The target is the growth inhibitor PemK, with this sequence: MKRGDVVIAAARGQFTGKPRPYVVVQGDWTLELAATVTLCPITTDLFGIGRVRVPVAAAPGTGLQADSEVEIDRITTLRRSNVAQVVGALPDTVMRRINRSLKNWLDL

The starting antibody Fv, numbered sequentially along each chain, is: VH: EVQLQQSGAELVRAGSSVKMSCKASGYTFTRGYMNWVKQRPGQGLEWIGYIAPRNESTKYNEKFKGKTTLTVDKSSSTAYMQLRSLTSEDSAVYFCARLGSEDAFFSFEYWGQGTTLTVSS VL: DISMTQGTSSLSARLGDRVTISCRASQDINKLLNWYQQKPDGTVSLLIYYAKFLSSGVPSRFSGSGSGTDYSLTISTLEQEDIATYFCQQGYSLPPTFGGGTKLEIK

Predicted starting complex, target first:
Amino acid sequence: MKRGDVVIAAARGQFTGKPRPYVVVQGDWTLELAATVTLCPITTDLFGIGRVRVPVAAAPGTGLQADSEVEIDRITTLRRSNVAQVVGALPDTVMRRINRSLKNWLDL
Amino acid sequence: EVQLQQSGAELVRAGSSVKMSCKASGYTFTRGYMNWVKQRPGQGLEWIGYIAPRNESTKYNEKFKGKTTLTVDKSSSTAYMQLRSLTSEDSAVYFCARLGSEDAFFSFEYWGQGTTLTVSS
Amino acid sequence: DISMTQGTSSLSARLGDRVTISCRASQDINKLLNWYQQKPDGTVSLLIYYAKFLSSGVPSRFSGSGSGTDYSLTISTLEQEDIATYFCQQGYSLPPTFGGGTKLEIK
Repeated sequence: MKRGDVVIAAARGQFTGKPRPYVVVQGDWTLELAATVTLCPITTDLFGIGRVRVPVAAAPGTGLQADSEVEIDRITTLRRSNVAQVVGALPDTVMRRINRSLKNWLDL
Repeated sequence: EVQLQQSGAELVRAGSSVKMSCKASGYTFTRGYMNWVKQRPGQGLEWIGYIAPRNESTKYNEKFKGKTTLTVDKSSSTAYMQLRSLTSEDSAVYFCARLGSEDAFFSFEYWGQGTTLTVSS
Repeated sequence: DISMTQGTSSLSARLGDRVTISCRASQDINKLLNWYQQKPDGTVSLLIYYAKFLSSGVPSRFSGSGSGTDYSLTISTLEQEDIATYFCQQGYSLPPTFGGGTKLEIK
């Protein structure tokens, strides 16, 4: 599991959310040691507002079947054990846009 | 509360075209994907394609390219499927179906009631 | 295209029986497998997504399992309203493809 991977994950406990895709946004060096992983959800519920959404084209390497959006404003941290599988990875071009959007969202 | 209401049954002659509709309610029409699925009597289901109402982009099953055209009318929250050059092979029930939001499983969470098409010689 | 095979096209069972319906993919689909119920009136609904998760409102007597190429749908205690045809569908790659269906009847 690396930064930029598309993973299927679900929350447990009081949150009975549907398993869904996320992109890993946590730095690689921390992923081996951490009990948790920081992610942004991916959705086919297209909002189209570029400040909080990053578009992702569907492609075989992404693990996505329909064009989607990364929800920057819904960045979250889950237990590593809640990650069911890696299904693909986002291209570097998309990850650079995610980086810019995260910086802007978090005022860094 | 998502509802997909499809147009009524069609009886049409071979060689002609037909256009059927799927009216959506209970969600923001431009924030999703509308799919179409074919079911011939006594047979399985076949995915035809999808359309994104936001930008009208489409993706078709190769089997149905040239046969079908998917369109939308955003002002009425209605998706349309046109079938051309009809043959007896096109006689089927046609469903519209919406992907569940926040879903990479390509699952069809909401289905219309189906439109029966009968193609006569 | 990934072909989906349901080995049994028709099943008869008694009320209260445990029923299992099989589905096989022509390649590994990484649990990206959904199940649908089509009632006799033609109404289609999603039962199970991601191999094992129940769609909203689906009774707990339904369950799904499997991985790789082999999947199953189980009804633990068959009820009259479960008379339907059941379809599996892979969501792993375009085009999404369906199994041929298994028609379930009460005997």

Every structure and every effect on binding here is computed, not measured.

Round 1 tries heavy-chain S101K with light-chain F53Y+Y92K. The serine rests against target D45, the phenylalanine lies on target P19, and the tyrosine's backbone hydrogen-bonds to target Q65. Should the binder carry these substitutions, its affinity is predicted to rise, so this becomes the current lead. Those contacts persist, and heavy-chain K101 adds hydrogen bonds from its backbone to target T43 and T44. That may anchor CDR-H3, though the three changes share the credit.

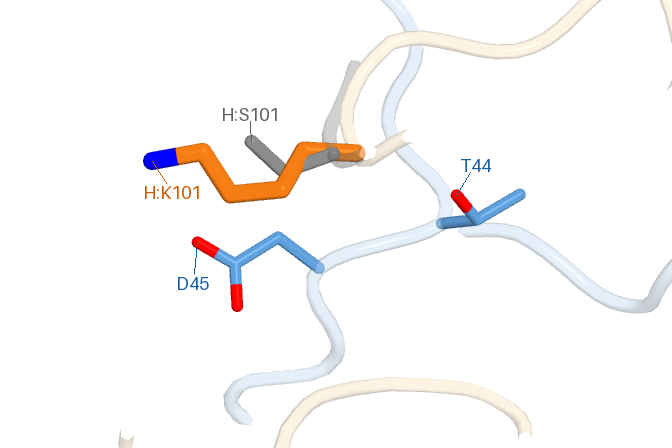
Heavy-chain S101K beside target T44 and D45, with the old side chain gray, the new one orange and target residues blue. Each close-up shows one of several predicted models, with close polar atoms joined by dashes; the text follows the consensus of the predictions, so the two can differ.

Round 2 brings heavy-chain D103P+F106E and light-chain N30R. The aspartate touches target T44, the phenylalanine touches target Q65, and the asparagine's backbone bonds to target Q85. There is reason to expect stronger binding, and we carry all three forward. The glutamate and arginine keep their predecessors' contacts, while heavy-chain P103 nestles among target P21, I42, T43, T44 and L64. A compact, uncharged ring plausibly suits this largely nonpolar patch better than a carboxylate does.

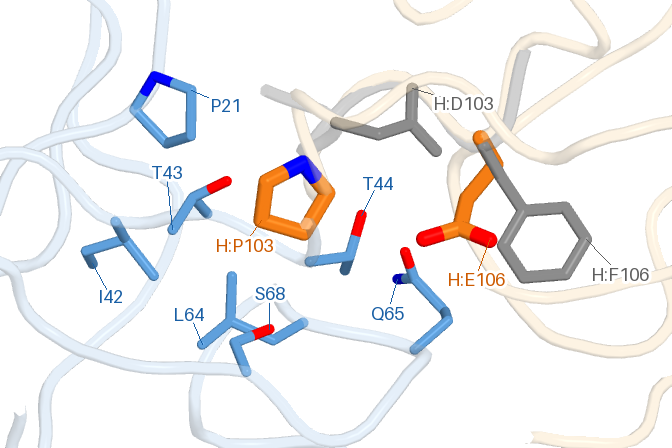
Heavy-chain D103P+F106E with target P21, I42, T43, T44, L64 and Q65.

Round 3 combines heavy-chain Y33T+Y50H with light-chain Y53L. Heavy-chain Y33 lies against target T44, L46 and A66 and bonds to the D67 backbone. Heavy-chain Y50 touches target A66 and bonds to the Q65 backbone, while light-chain Y53 covers target P19. The computed outcome is a large loss of binding, and the lead stands. The variant cannot be placed reliably, so I can only suggest that smaller side chains fail to replace the tyrosines' broad rings and far-reaching hydroxyls.

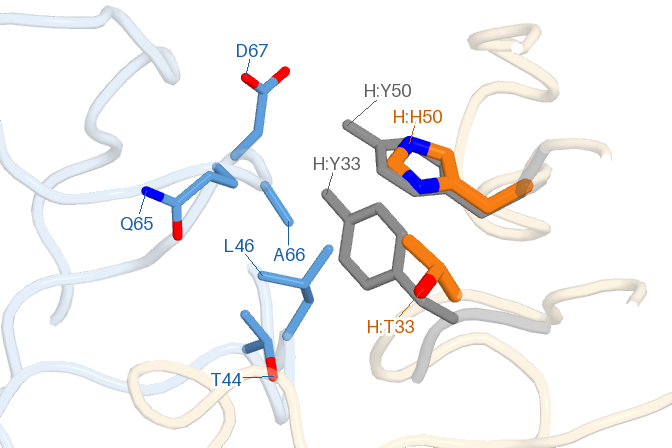
Heavy-chain Y33T+Y50H, overlaid on the earlier design's pose, with target T44, L46, Q65, A66 and D67.

Round 4 makes heavy-chain G100A+E106M in CDR-H3. The glycine's backbone bonds to target T44, and the glutamate leans on target Q65. Against the current lead, the pair is predicted to win on binding, and both are kept. Both contacts remain, and light-chain G91 gains a backbone bond to target Q65. Alanine may steady the loop, and methionine may pack without the cost of burying a charge, but we cannot separate their effects.

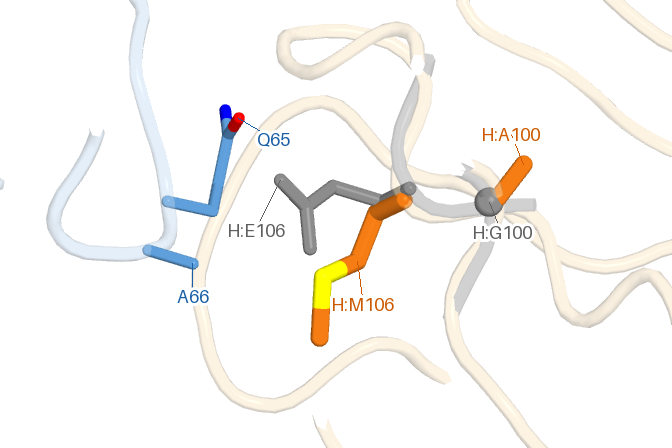
Heavy-chain G100A+E106M with target Q65 and A66.

Round 5 takes heavy-chain A52N+A104G with light-chain L32F. Heavy-chain A52 has no steady partner, heavy-chain A104 touches target P21, and the leucine grazes target I8. The way I read the prediction, this is a non-event for binding, so the lead stays. The asparagine brushes target L46, the glycine's backbone bonds to target Q65, and the phenylalanine meets target I8, Q85 and V87. The contacts don't explain why these additions bring no gain.

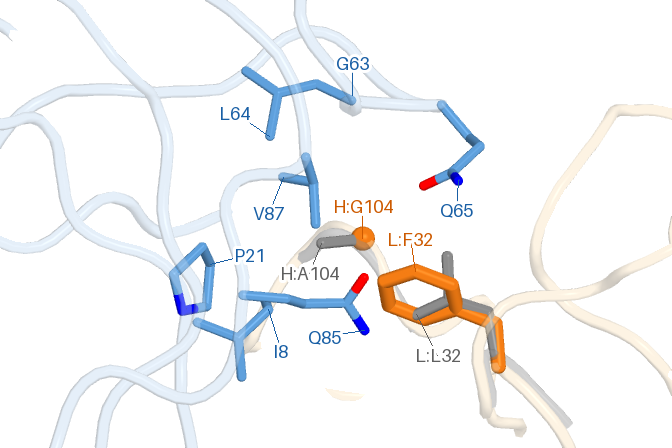
Heavy-chain A104G and light-chain L32F with target I8, P21, Q65, Q85 and V87.

Round 6 pairs heavy-chain G32L with light-chain Y49R. The glycine just reaches target T44, and the tyrosine, a framework residue, sits on target P19. Should the binder carry both, its affinity is expected to hold steady, and neither is adopted. The leucine now meets target D45, while heavy-chain R31 gives up its packing there, and the new arginine bonds to the target P19 backbone. It looks like an even trade.

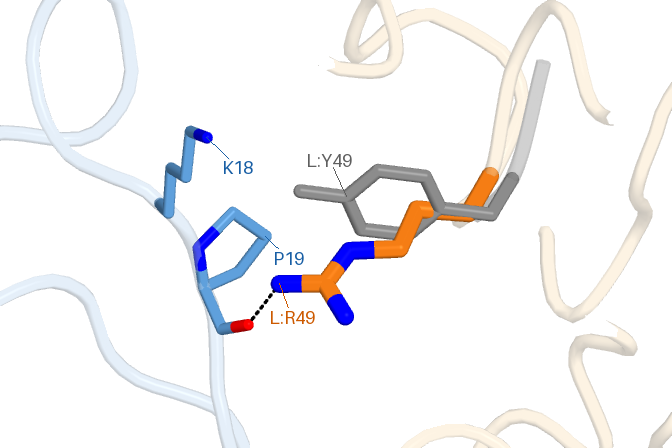
Light-chain Y49R with target K18 and P19.

Round 7 tries heavy-chain P103V+A104G with light-chain L32F. The proline occupies the patch around target I42 and L64, the alanine touches target P21, and the leucine skims target I8. We have reason to expect weaker binding, so we keep the lead. The phenylalanine reaches target I8 and V87, but the valine only grazes target P19, the glycine has no steady contact, and heavy-chain F105 leaves target P19 and R20. Since the other two substitutions were tolerated in round 5, I suspect the valine: it is nonpolar, but lacks proline's restraint on the backbone.

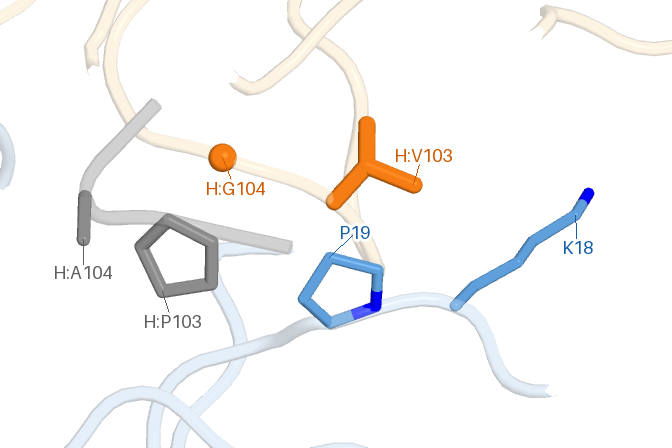
Heavy-chain P103V+A104G near target K18 and P19, with the old binder overlaid on the new pose.

Round 8 makes heavy-chain R31T+K101R and light-chain Y49F. Heavy-chain R31 touches target L46 and forms a salt bridge with target D45, close to the like-charged target R53. The lysine also touches target D45, and the tyrosine rests on target P19. The modelled outcome is no real change in binding, and the lead remains. The threonine still touches target D45, while heavy-chain R101 keeps the backbone bonds and takes over the salt bridge, which may compensate. The phenylalanine lies against target K18 and P19.

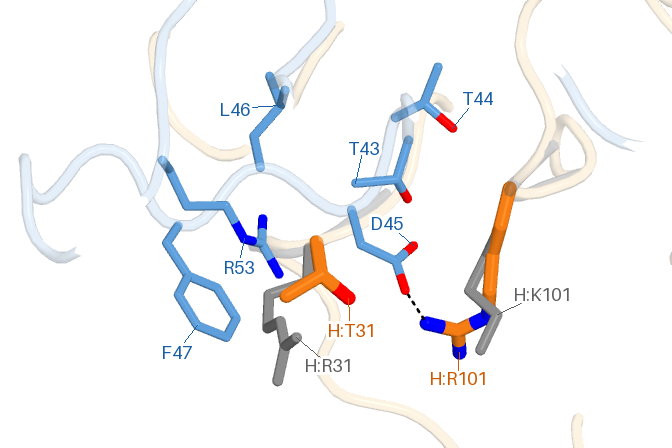
Heavy-chain R31T+K101R with target T43, T44, D45, L46 and R53.

Round 9 joins heavy-chain P103S to light-chain Y53L. The proline sits in its nonpolar patch, and the tyrosine covers target P19 and, in this lead, bonds to the target Q14 backbone. Against the current lead, the pair is predicted to lose heavily on binding, and is dropped. Serine touches target T44 and bonds to target S68 but gives up the rest of the patch, while leucine keeps only target P19. The new hydrogen bond apparently cannot repay those losses.

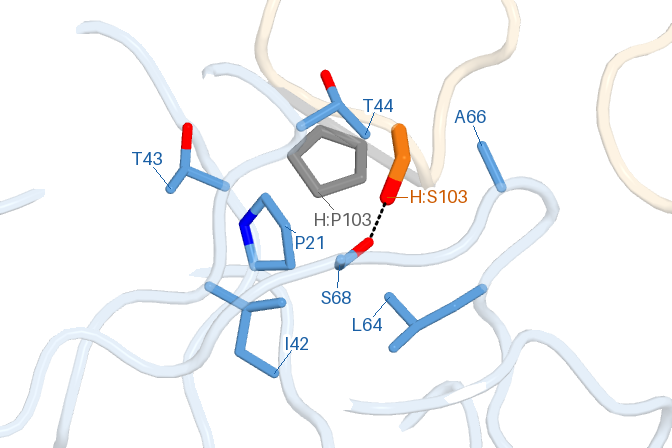
Heavy-chain P103S with target P21, I42, T44, L64 and S68.

Round 10 brings heavy-chain G32S+Y50E and light-chain Y50A. The glycine skims target T44, and heavy-chain Y50 engages target Q65 and A66. Light-chain Y50 lies across target I8 and P19 and hydrogen-bonds to target Q85. As I see it, this is a large predicted loss for binding, and the lead is unchanged. No trustworthy pose emerges. Replacing one contacting ring with a charge and another with a methyl probably strips packing from both chains.

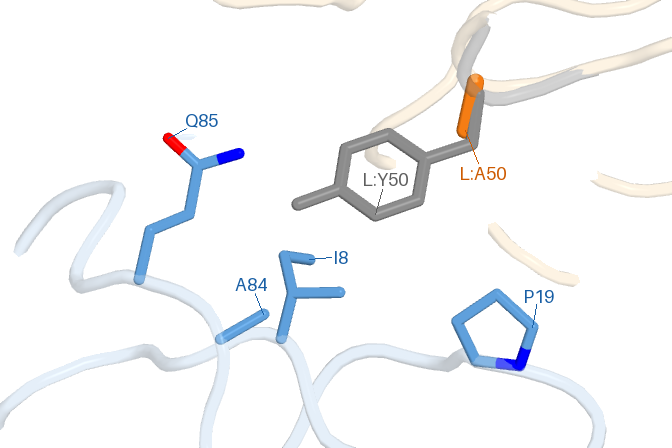
Light-chain Y50A with target I8, P19, A84 and Q85.

Round 11 tries heavy-chain R31S with light-chain G91Y+L94K. The arginine pairs with target D45 and touches target L46. In CDR-L3, the glycine's backbone bonds to target Q65, and the leucine presses against that same residue. With these substitutions, affinity is expected to fall sharply, so we pass. Neither new light-chain residue holds a contact, the serine only brushes target T44 and L46, and heavy-chain Y33 shifts off those residues toward target D67. Added bulk and charge around target Q65 may be displacing the binder.

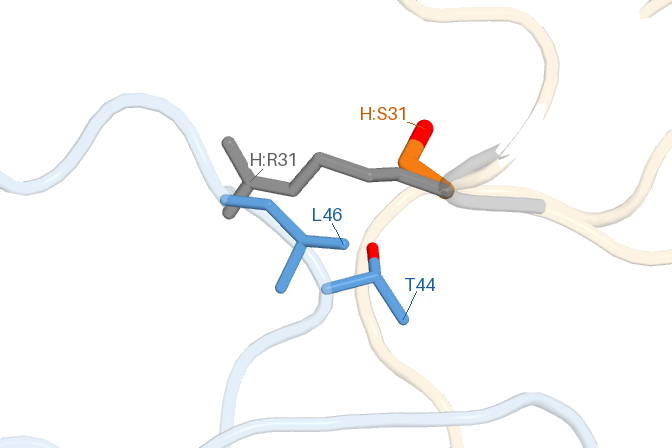
Heavy-chain R31S near target T44 and L46, with the old binder overlaid on the new pose.

Round 12 pairs heavy-chain Y50L with light-chain Y53I. These tyrosines touch target A66 and P19 and bond to the backbones of target Q65 and Q14, respectively. There is reason to expect that the pair weakens binding, and the lead holds. Leucine scarcely reaches target A66, isoleucine stays on target P19, and both hydrogen bonds disappear. I infer that hydrophobicity alone is not enough at one or both sites.

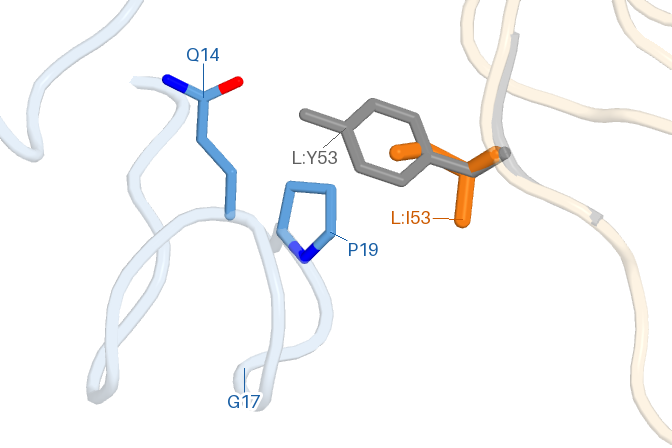
Light-chain Y53I with target Q14, G17 and P19.

Round 13 makes heavy-chain A52N+E109D, where neither old residue steadily touches the target in the current lead. The predicted outcome is essentially unchanged binding, and we take neither. The asparagine grazes target L46, and the aspartate finds no lasting partner. Both positions seem peripheral enough to accept modest changes.

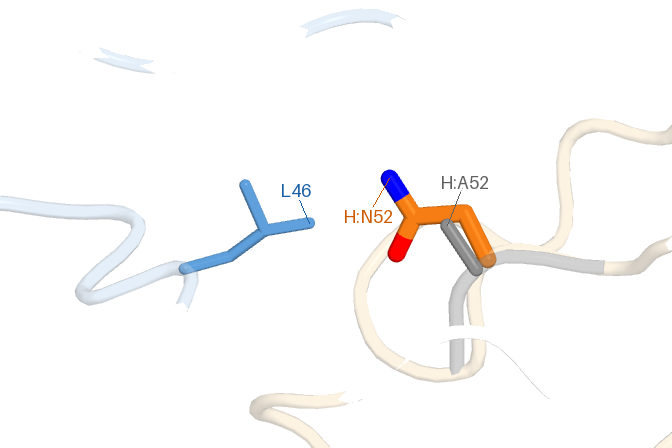
Heavy-chain A52N with target L46.

Round 14 combines heavy-chain P103R with light-chain Y50N+Y53F. The proline contacts the patch around target I42, while the tyrosines share target P19 and bond to target Q85 and Q14. Against the current lead, this set is expected to lose on binding by a wide margin, and is set aside. Its placement is too uncertain to read contacts. A long, charged arginine probably fits the patch poorly, though the tyrosine changes could matter too.

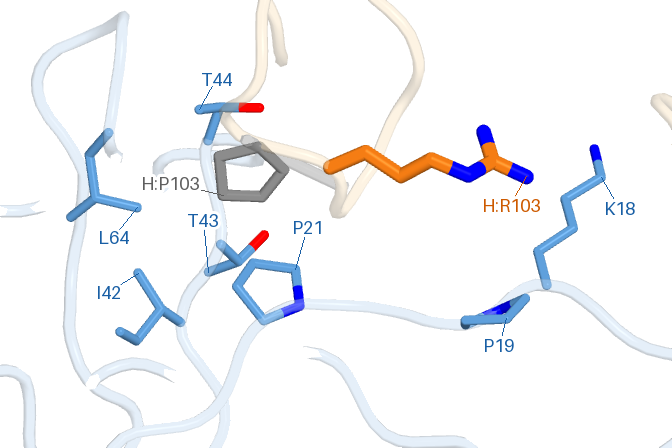
Heavy-chain P103R with target P19, P21, I42, T44 and L64.

Round 15 takes heavy-chain Y50R+P103S with light-chain Y50R. Heavy-chain Y50 meets target Q65 and A66, the proline fills its patch, and light-chain Y50 meets target I8, P19 and Q85. To my eye, the prediction is a severe loss for binding, so the lead stays. Again there is no dependable pose. Flexible, charged arginines may be poor stand-ins for flat rings, and the serine was already part of round 9's loss.

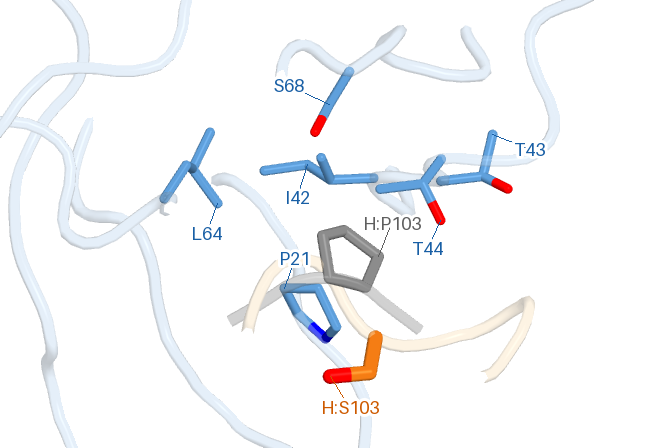
Heavy-chain P103S with target P21, I42, T43, T44, L64 and S68.

Round 16 tries heavy-chain Y33T+K101Q with light-chain R30N. The tyrosine spans target T44, L46, A66 and D67, the lysine engages target T43 through D45, and the arginine's backbone bonds to target Q85. Should the binder carry these, its computed affinity drops steeply, and they are not kept. Glutamine retains target T44 and D45, and asparagine retains target Q85. The threonine, however, loses touch with the target, and several contacts to target Q65 vanish. The missing ring is my main suspect, though it is never removed alone.

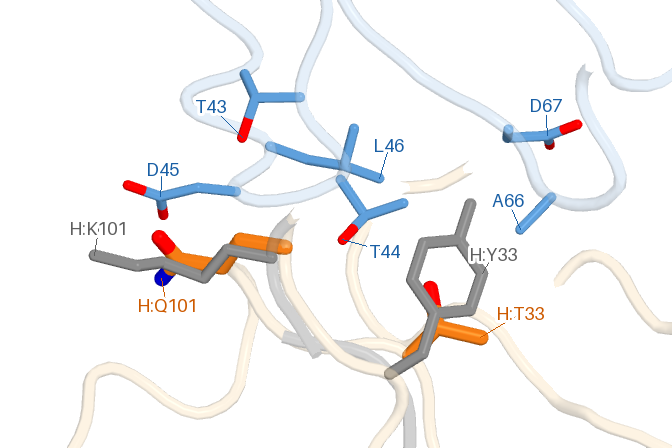
Heavy-chain Y33T+K101Q with target T43, T44, D45, L46, A66 and D67.

The best design is therefore the lead from round 4, predicted to bind far better than the start, with a confidently modelled interface. It carries heavy-chain G100A+S101K+D103P+F106M and light-chain N30R+F53Y+Y92K.

Its sequence is: VH: EVQLQQSGAELVRAGSSVKMSCKASGYTFTRGYMNWVKQRPGQGLEWIGYIAPRNESTKYNEKFKGKTTLTVDKSSSTAYMQLRSLTSEDSAVYFCARLAKEPAFMSFEYWGQGTTLTVSS VL: DISMTQGTSSLSARLGDRVTISCRASQDIRKLLNWYQQKPDGTVSLLIYYAKYLSSGVPSRFSGSGSGTDYSLTISTLEQEDIATYFCQQGKSLPPTFGGGTKLEIK

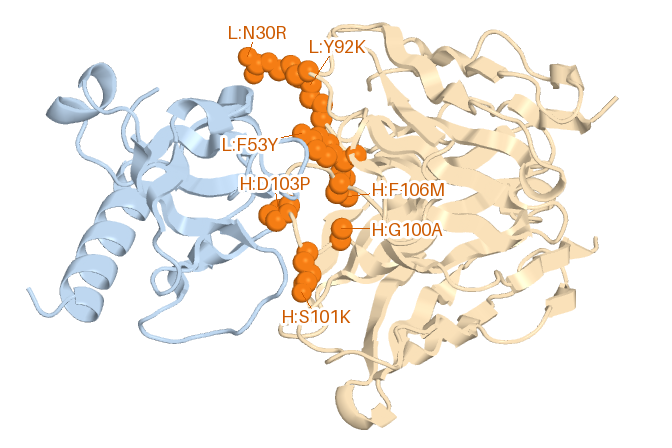
The whole final complex, with the target pale blue, the binder pale orange and side chains that differ from the start as orange spheres.

So what does PemK want from a binder? The predictions favor a CDR-H3 whose backbone at heavy-chain 100 and 101 bonds to the target's T43–T44 stretch, with proline at heavy-chain 103 against target P21, I42 and L64. Alongside, heavy-chain F105 covers target I8, P19 and R20. A positive side chain at heavy-chain 31 or 101 can pair with target D45.

They also favor tyrosines that both pack and hydrogen-bond: heavy-chain Y33 and Y50 around target A66, and light-chain Y50 and Y53 around target P19. Around target Q65, the favored arrangement has methionine at heavy-chain 106, glycine at light-chain 91 and leucine at light-chain 94. Heavy-chain 52 and 109 and light-chain 49 appear more forgiving.

Bearing in mind that the substitutions come in groups, the predictions argue against replacing the proline, trading those four tyrosines for smaller or charged residues, or crowding CDR-L3 near target Q65 with bulk and charge at light-chain 91 and 94.